Engineer: The target is a DUF1748-domain-containing protein from Agaricomycetes incertae sedis: MLGTLIHWGIDAVLLSAFLAGIRRTTGLTPKLSDVPNKDVRQLLRSYLEFGEYIFDFAVVIFGRSTSFERRS

The starting nanobody, numbered sequentially along its chain, is: QVQLQESGGGLVQPGGSLRLSCAASGSIDDYPLLGWYRQAPGKQRELVAAIDGDGEGSYADSVKGRFTISRDNAKNTVYLQMNSLKPEDTAVYYCTALDLPGPRLYWGQGTQVTVSS

A model of the two together, with the target as the first chain:
Amino acid sequence: MLGTLIHWGIDAVLLSAFLAGIRRTTGLTPKLSDVPNKDVRQLLRSYLEFGEYIFDFAVVIFGRSTSFERRS
Amino acid sequence: QVQLQESGGGLVQPGGSLRLSCAASGSIDDYPLLGWYRQAPGKQRELVAAIDGDGEGSYADSVKGRFTISRDNAKNTVYLQMNSLKPEDTAVYYCTALDLPGPRLYWGQGTQVTVSS
Repeated sequence: MLGTLIHWGIDAVLLSAFLAGIRRTTGLTPKLSDVPNKDVRQLLRSYLEFGEYIFDFAVVIFGRSTSFERRS
Repeated sequence: QVQLQESGGGLVQPGGSLRLSCAASGSIDDYPLLGWYRQAPGKQRELVAAIDGDGEGSYADSVKGRFTISRDNAKNTVYLQMNSLKPEDTAVYYCTALDLPGPRLYWGQGTQVTVSS
């Protein structure tokens, strides 16, 4: 049960960062204007914005790591 | 909840140096990831430096070797030492704290850095 909570937390972070990657590479992002409930819309906006920040930090941190290399 | 206040920005000639400070209203020990973003007018924001709870700094390629991030947990302050400044470094610099349990990113109000001859 404890491992399940950690797994869900990791999945949520990964999904948000993955969506940030899609936006950065294709320009595609979930259409929040179709969400009628303002509370849900704001939660989704915050979740997507958090993924952008995670992505930014990951790029900077992995860019310094000797375990990563640039591939063209 | 933490509030962040940047200081130390200003006008500097190319090749000059500035040290930015970011005072936090609460303990920065609770934030394992802290960083500095910058945003020039009409440009997307860029994370230029990050520091973890162990004090390890990481940097964007555009500032490697010129900028140094540090943290002083006793003073609840994050620093960005900027050396060999270039006109391209001109931007508003924002201190940030990434709260993973939240999840939320906290931002300061920003400090203007202008590098011009």

Analyst: Every structure and every effect on binding here is a computed prediction, with nothing measured.

Engineer: What does tyrosine in place of Leu98, in the binder's CDR3, do?

Analyst: The starting design has no reliable placement on the target, so Leu98 has no contacts to describe. The mutant scores below the start, which stays as the working design. Its placement is also uncertain, leaving the drop unexplained.

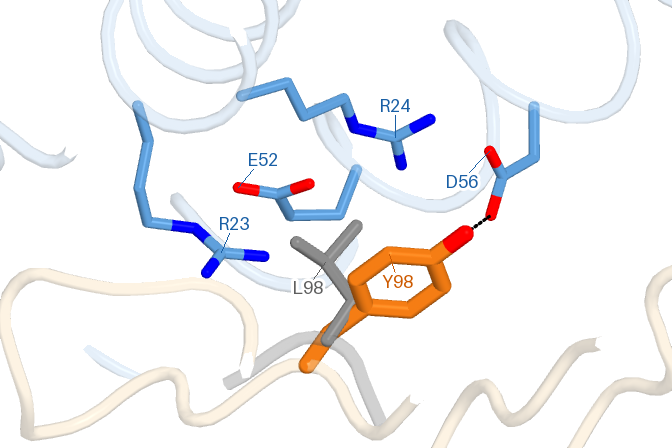
Tyrosine in place of Leu98, with the old binder laid onto the mutant's pose, the old side chain gray, the new one orange, and target Arg23, Arg24, Glu52 and Asp56 blue. Dashes in these pictures mark polar contacts in a single prediction; the discussion ignores those that don't recur across predictions.

Engineer: And lysine in place of Ser58, in CDR2?

Analyst: Ser58 has no dependable partners either. The mutation is predicted to be deleterious, so serine stays. The model still cannot settle on a pose, and I cannot tell whether length or charge matters.

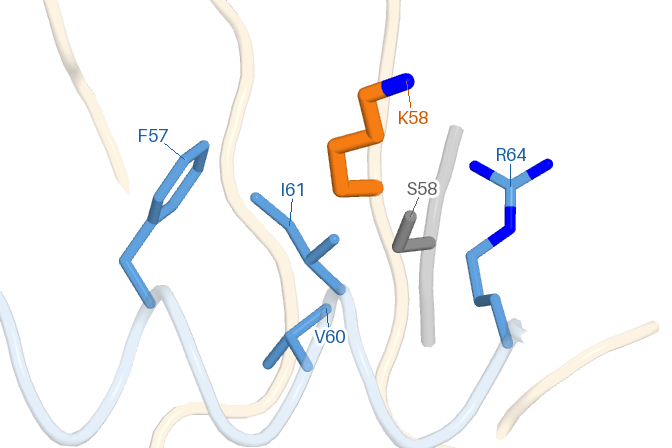
Lysine in place of Ser58, with target Phe57, Val60, Ile61 and Arg64.

Engineer: What about arginine in place of Asp99, in CDR3?

Analyst: What Asp99 touches is likewise unknown. This mutant is less likely to bind, by the model, and is set aside. The charge is reversed, but there is no trustworthy interface in which to interpret that.

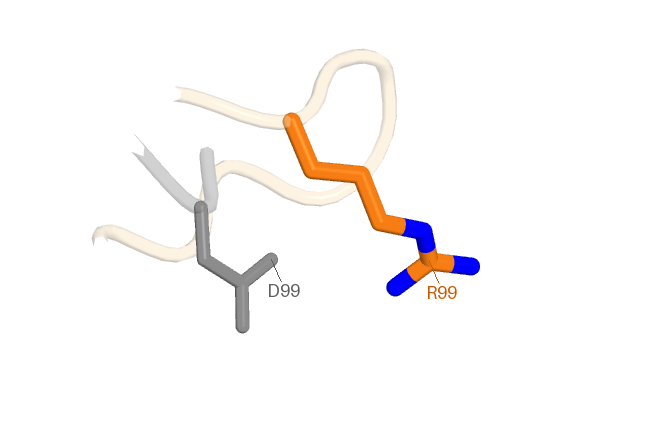
Arginine in place of Asp99, with no target residue close enough to draw.

Engineer: How does methionine in place of Gly35, in CDR1, fare?

Analyst: Gly35 has no assignable contacts. The mutant scores below the working design, so glycine remains. A long side chain may be hard to accommodate where there was none, though without a credible pose that is a guess.

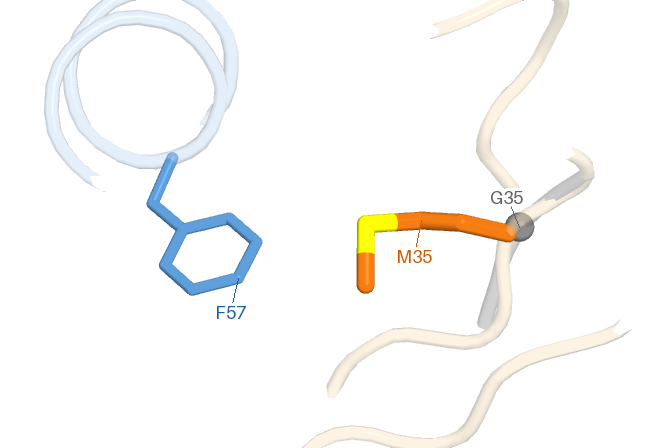
Methionine in place of Gly35, with the two binders superposed and target Phe57 drawn.

Engineer: What happens with tryptophan in place of Tyr59, in CDR2?

Analyst: Tyr59 also has no established partner. The mutant scores far above the start and becomes the working design. The binder now takes a defined position, with Trp59 lying against target Arg64 and hydrogen bonding to it through its own backbone. The broad indole ring probably offers a good surface for arginine's long chain and flat, charged tip.

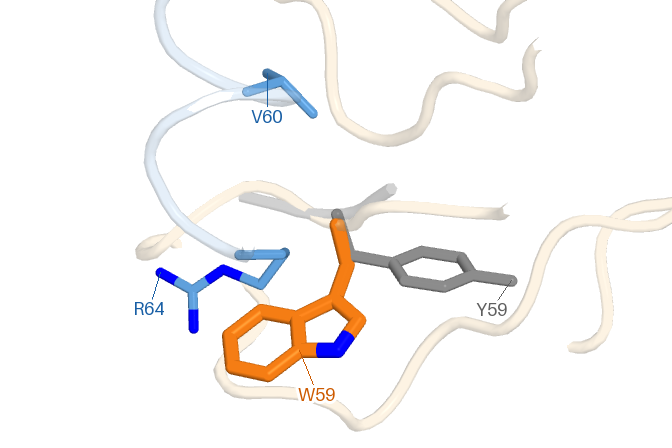
Tryptophan in place of Tyr59, with target Val60 and Arg64.

Engineer: And proline in place of Leu34, in CDR1?

Analyst: Leu34 only grazes target Phe57. The mutation is predicted to be strongly deleterious and is not kept. The defined pose disappears. Since leucine contributes so little direct contact, the likely cause is structural: proline restricts the backbone and lacks the amide hydrogen used in strand pairing.

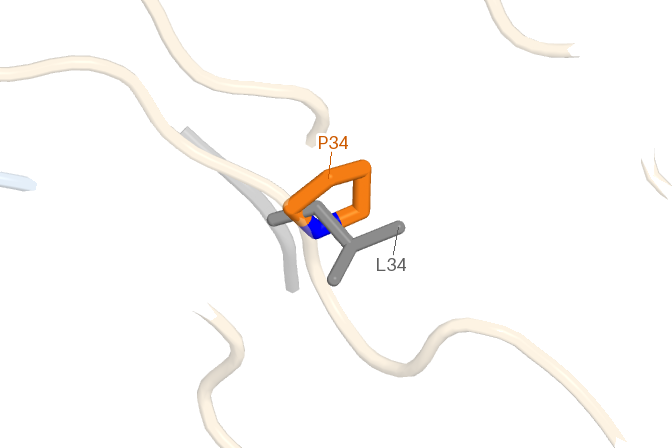
Proline in place of Leu34, with the two binders superposed and no target residue near enough to draw.

Engineer: What about histidine in place of that same Leu34?

Analyst: The starting point is again a light touch on target Phe57. This mutant is expected to be a stronger binder, and His34 joins Trp59 in the working design. Histidine also just brushes Phe57, but neighbouring binder Leu33 now rests against target Ile61. The benefit may be indirect, with histidine adjusting the loop while keeping the ordinary backbone that proline lacks.

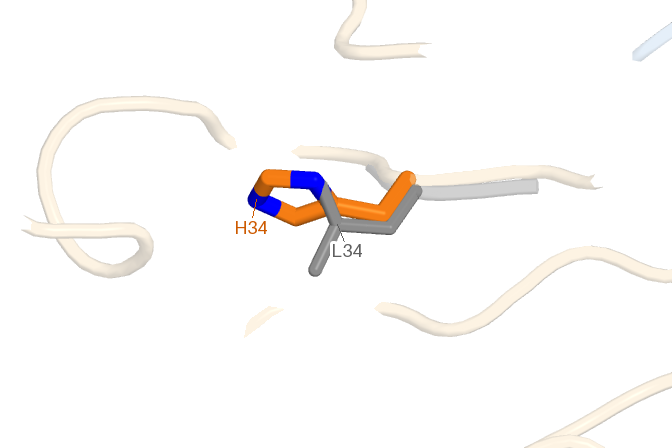
Histidine in place of Leu34, with no target residue within drawing range.

Engineer: What if tyrosine goes back in place of Trp59?

Analyst: Trp59 holds target Arg64 through packing and its backbone hydrogen bond. The reversion scores far below the working design, so tryptophan stays. Tyrosine merely skims target Val60, and binder Asp61 loses its salt bridge to Arg64. Other contacts appear: binder Glu56 pairs with that arginine, binder Ser58 meets target Ile61, and binder Lys64 hydrogen bonds to the backbone of target Gly63. The patch seems to slip into a less favorable arrangement without the larger ring.

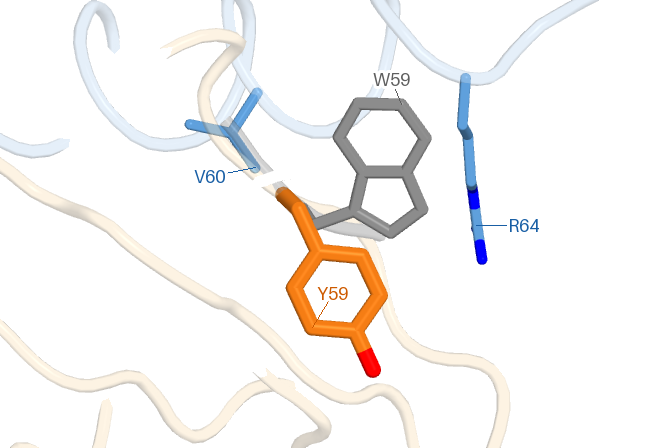
Tyrosine in place of Trp59, with target Val60 and Arg64.

Engineer: How about phenylalanine in place of Asp99, in CDR3?

Analyst: In the current pose, Asp99 makes glancing contact with target Phe50. The mutation is predicted to be deleterious and is dropped. The new ring finds no consistent partner on the target. As arginine also loses ground here, aspartate may help shape the loop, although the contacts do not show how.

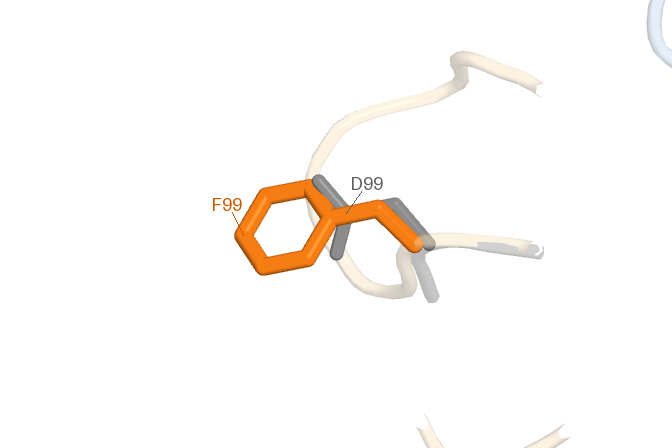
Phenylalanine in place of Asp99, with no target residue close enough to show.

Engineer: And aspartate in place of Leu105, further along CDR3?

Analyst: Leu105 nestles against target Tyr53 and Phe57. By the model, the mutant is far less likely to bind, so leucine is retained. No reliable pose survives. A short, charged side chain is costly to strip of water and probably cannot replace leucine's greasy surface against those rings.

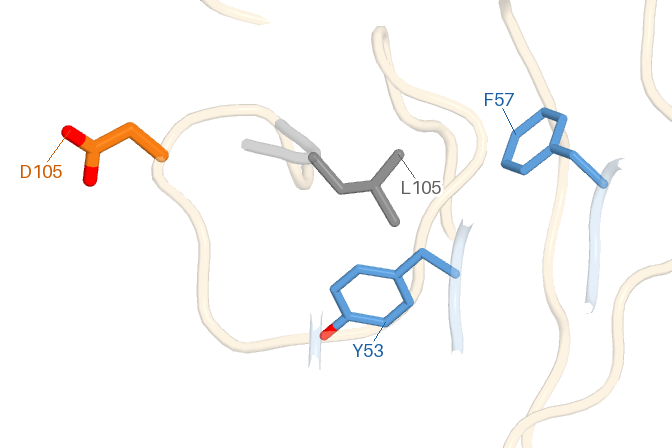
Aspartate in place of Leu105, with the two binders superposed and target Tyr53 and Phe57 drawn.

Engineer: What does tyrosine in place of Pro103, in the same loop, do?

Analyst: Pro103 sits against target Phe50. The mutation is predicted to be beneficial, and the working design takes it on. Tyr103 keeps Phe50, reaches target Ala12, Val13 and Tyr47, and hydrogen bonds to the backbone of target Gly9. Packing is lost between binder Leu33 and target Ile61, and between binder Leu100 and target Phe50. A ring that spans nonpolar helix surfaces and carries a polar tip apparently outweighs those losses.

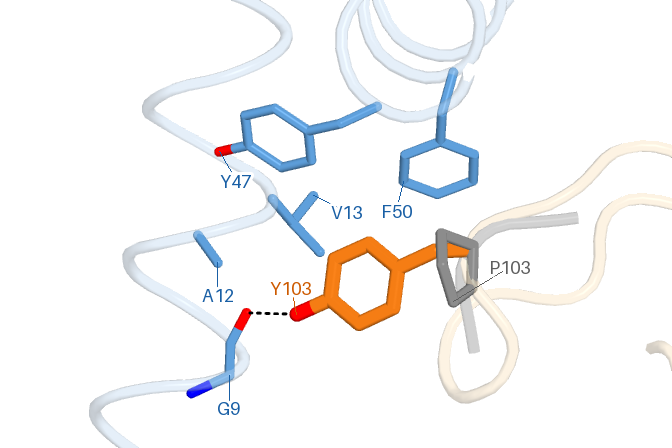
Tyrosine in place of Pro103, with target Gly9, Ala12, Val13, Tyr47 and Phe50.

Engineer: What about glutamate in place of Asp54, in CDR2?

Analyst: Asp54 has no lasting contact with the target. The mutation is predicted to be neutral and is not adopted. Glutamate finds no partner either, so keeping the charge and adding a little length presumably changes little.

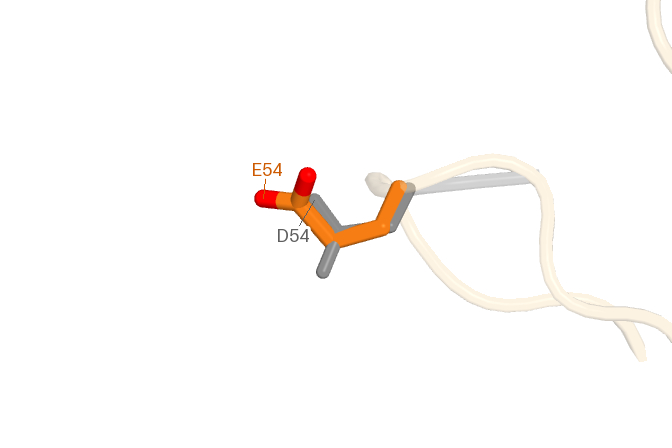
Glutamate in place of Asp54, with no target residue near enough to show.

Engineer: And glycine in place of Ala50, also in CDR2?

Analyst: Ala50 presses against target Phe57. The mutant is expected to be a much weaker binder, and alanine stays. Glycine loses that contact and only brushes target Val60. Removing the methyl group probably leaves a gap beside the ring and may loosen the backbone too.

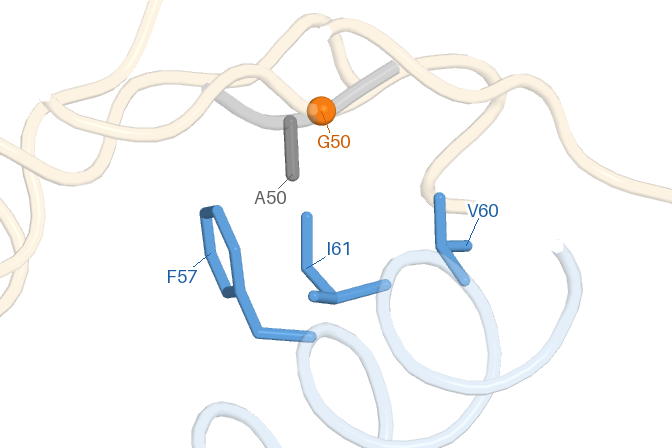
Glycine in place of Ala50, with target Phe57, Val60 and Ile61.

Engineer: How does phenylalanine in place of Leu33, in CDR1, fare?

Analyst: Leu33 now lightly touches target Phe57 and Ile61. The mutant scores about level with the working design, which is unchanged. Phenylalanine packs more fully against both residues, so closer contact alone does not guarantee a predicted gain.

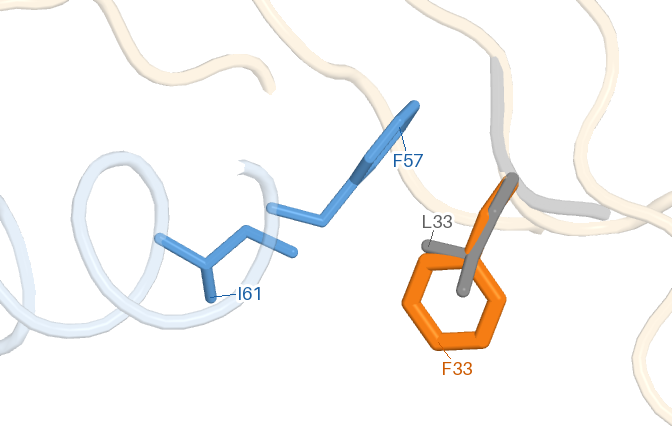
Phenylalanine in place of Leu33, with target Phe57 and Ile61.

Engineer: What happens with proline in place of the binder's Ala50?

Analyst: Alanine's contact is still target Phe57. This mutant scores far below the working design and is discarded. Proline packs against target Phe57 and Val60, while binder Tyr37, Leu47 and Leu98 gain contact with target Tyr53. However, binder Ser58 comes away from target Val60 and Arg64, and Trp59 loses its backbone hydrogen bond to that arginine. The binder seems to shift at the expense of the Arg64 patch. Taken with glycine, this suggests the position needs both a small side chain and an ordinary backbone.

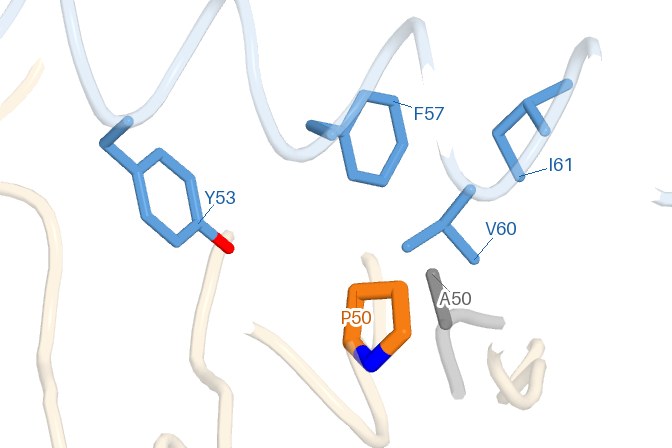
Proline in place of Ala50, with target Tyr53, Phe57, Val60 and Ile61.

Engineer: And methionine in place of Leu105, in CDR3?

Analyst: Leu105 still lies against target Tyr53 and Phe57. The prediction is neutral, so the working design keeps leucine. Methionine covers the same rings, and binder Leu100 picks up target Ile54. Set beside the aspartate result, this implies that nonpolar bulk matters more here than exact shape.

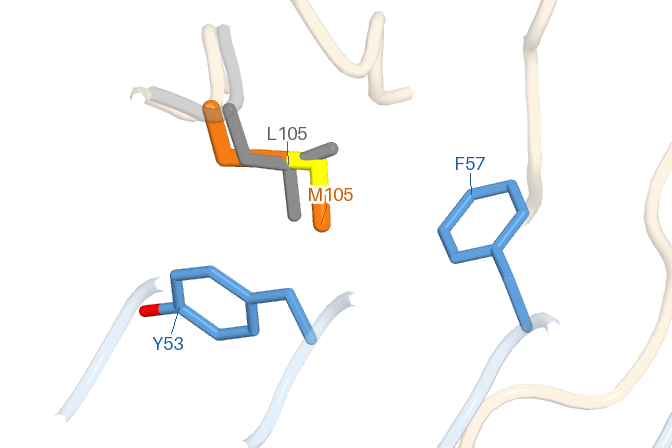
Methionine in place of Leu105, with target Tyr53 and Phe57.

Engineer: What about glutamine in place of Trp59, in CDR2?

Analyst: Trp59 has its packing and backbone hydrogen bond with target Arg64. The mutant is expected to be a weaker binder, so tryptophan remains. Glutamine only grazes target Val60 and Arg64. Binder Asp61 loses its salt bridge to Arg64 and binder Leu98 stops packing against target Phe57, though binder Leu33 regains target Ile61. Tyrosine costs the same salt bridge, which suggests that tryptophan helps organize its neighbours around the arginine.

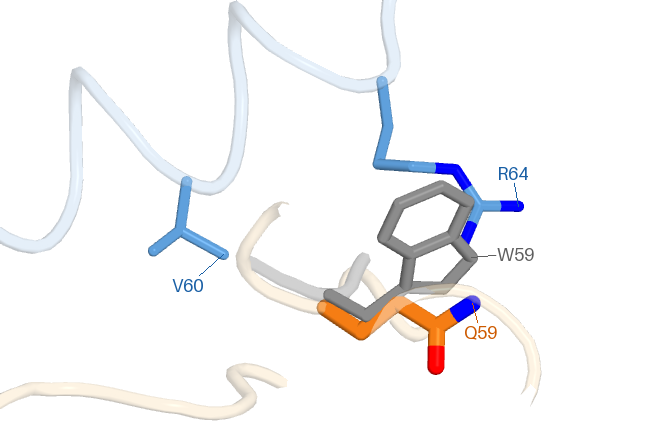
Glutamine in place of Trp59, with target Val60 and Arg64.

Engineer: Which design comes out best overall?

Analyst: The one with histidine in place of Leu34, tryptophan in place of Tyr59 and tyrosine in place of Pro103. It scores far above the start, and its interface is predicted with moderate confidence.

Its sequence is: QVQLQESGGGLVQPGGSLRLSCAASGSIDDYPLHGWYRQAPGKQRELVAAIDGDGEGSWADSVKGRFTISRDNAKNTVYLQMNSLKPEDTAVYYCTALDLPGYRLYWGQGTQVTVSS

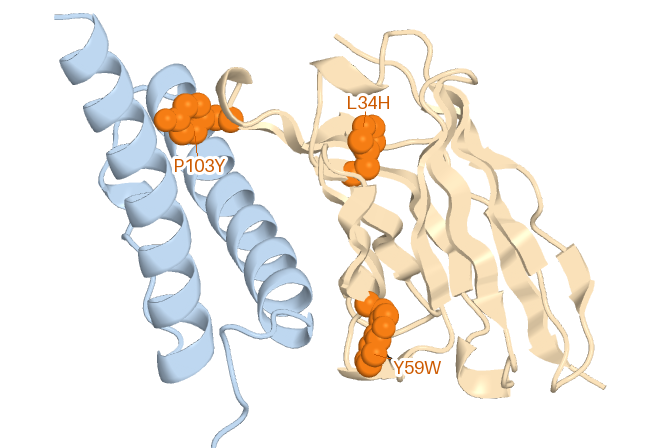
The whole final complex, with the target pale blue, the binder pale orange and the side chains that differ from the start as orange spheres.

Engineer: So what does this target want from a binder?

Analyst: The predictions favor nonpolar cover for its aromatic helical face. Binder Leu98 meets target Phe50, Ile54 and Phe57. Leucine or methionine suits binder position 105, against target Tyr53 and Phe57, while a small alanine suits position 50. Tyrosine at binder position 103 extends the interface to the target helix bearing Gly9, Ala12 and Val13.

Around target Arg64, they favor a large ring, Trp59, flanked by binder Ser58 and the acidic Asp61, which forms salt bridges with target Arg64 and Arg70. Binder His34 appears to help indirectly.

The framework contributes too, though no mutation tests it. Binder Tyr37 hydrogen bonds to target Asp56, and binder Arg45 to target Tyr53. Binder Trp107 also rests on that tyrosine, and binder Leu47 covers target Asp56, Phe57 and Val60.

In the binder, the predictions argue against proline at 34 or 50, glycine at 50, aspartate at 105, arginine or phenylalanine at 99, and extra packing that comes at the cost of the hold on target Arg64.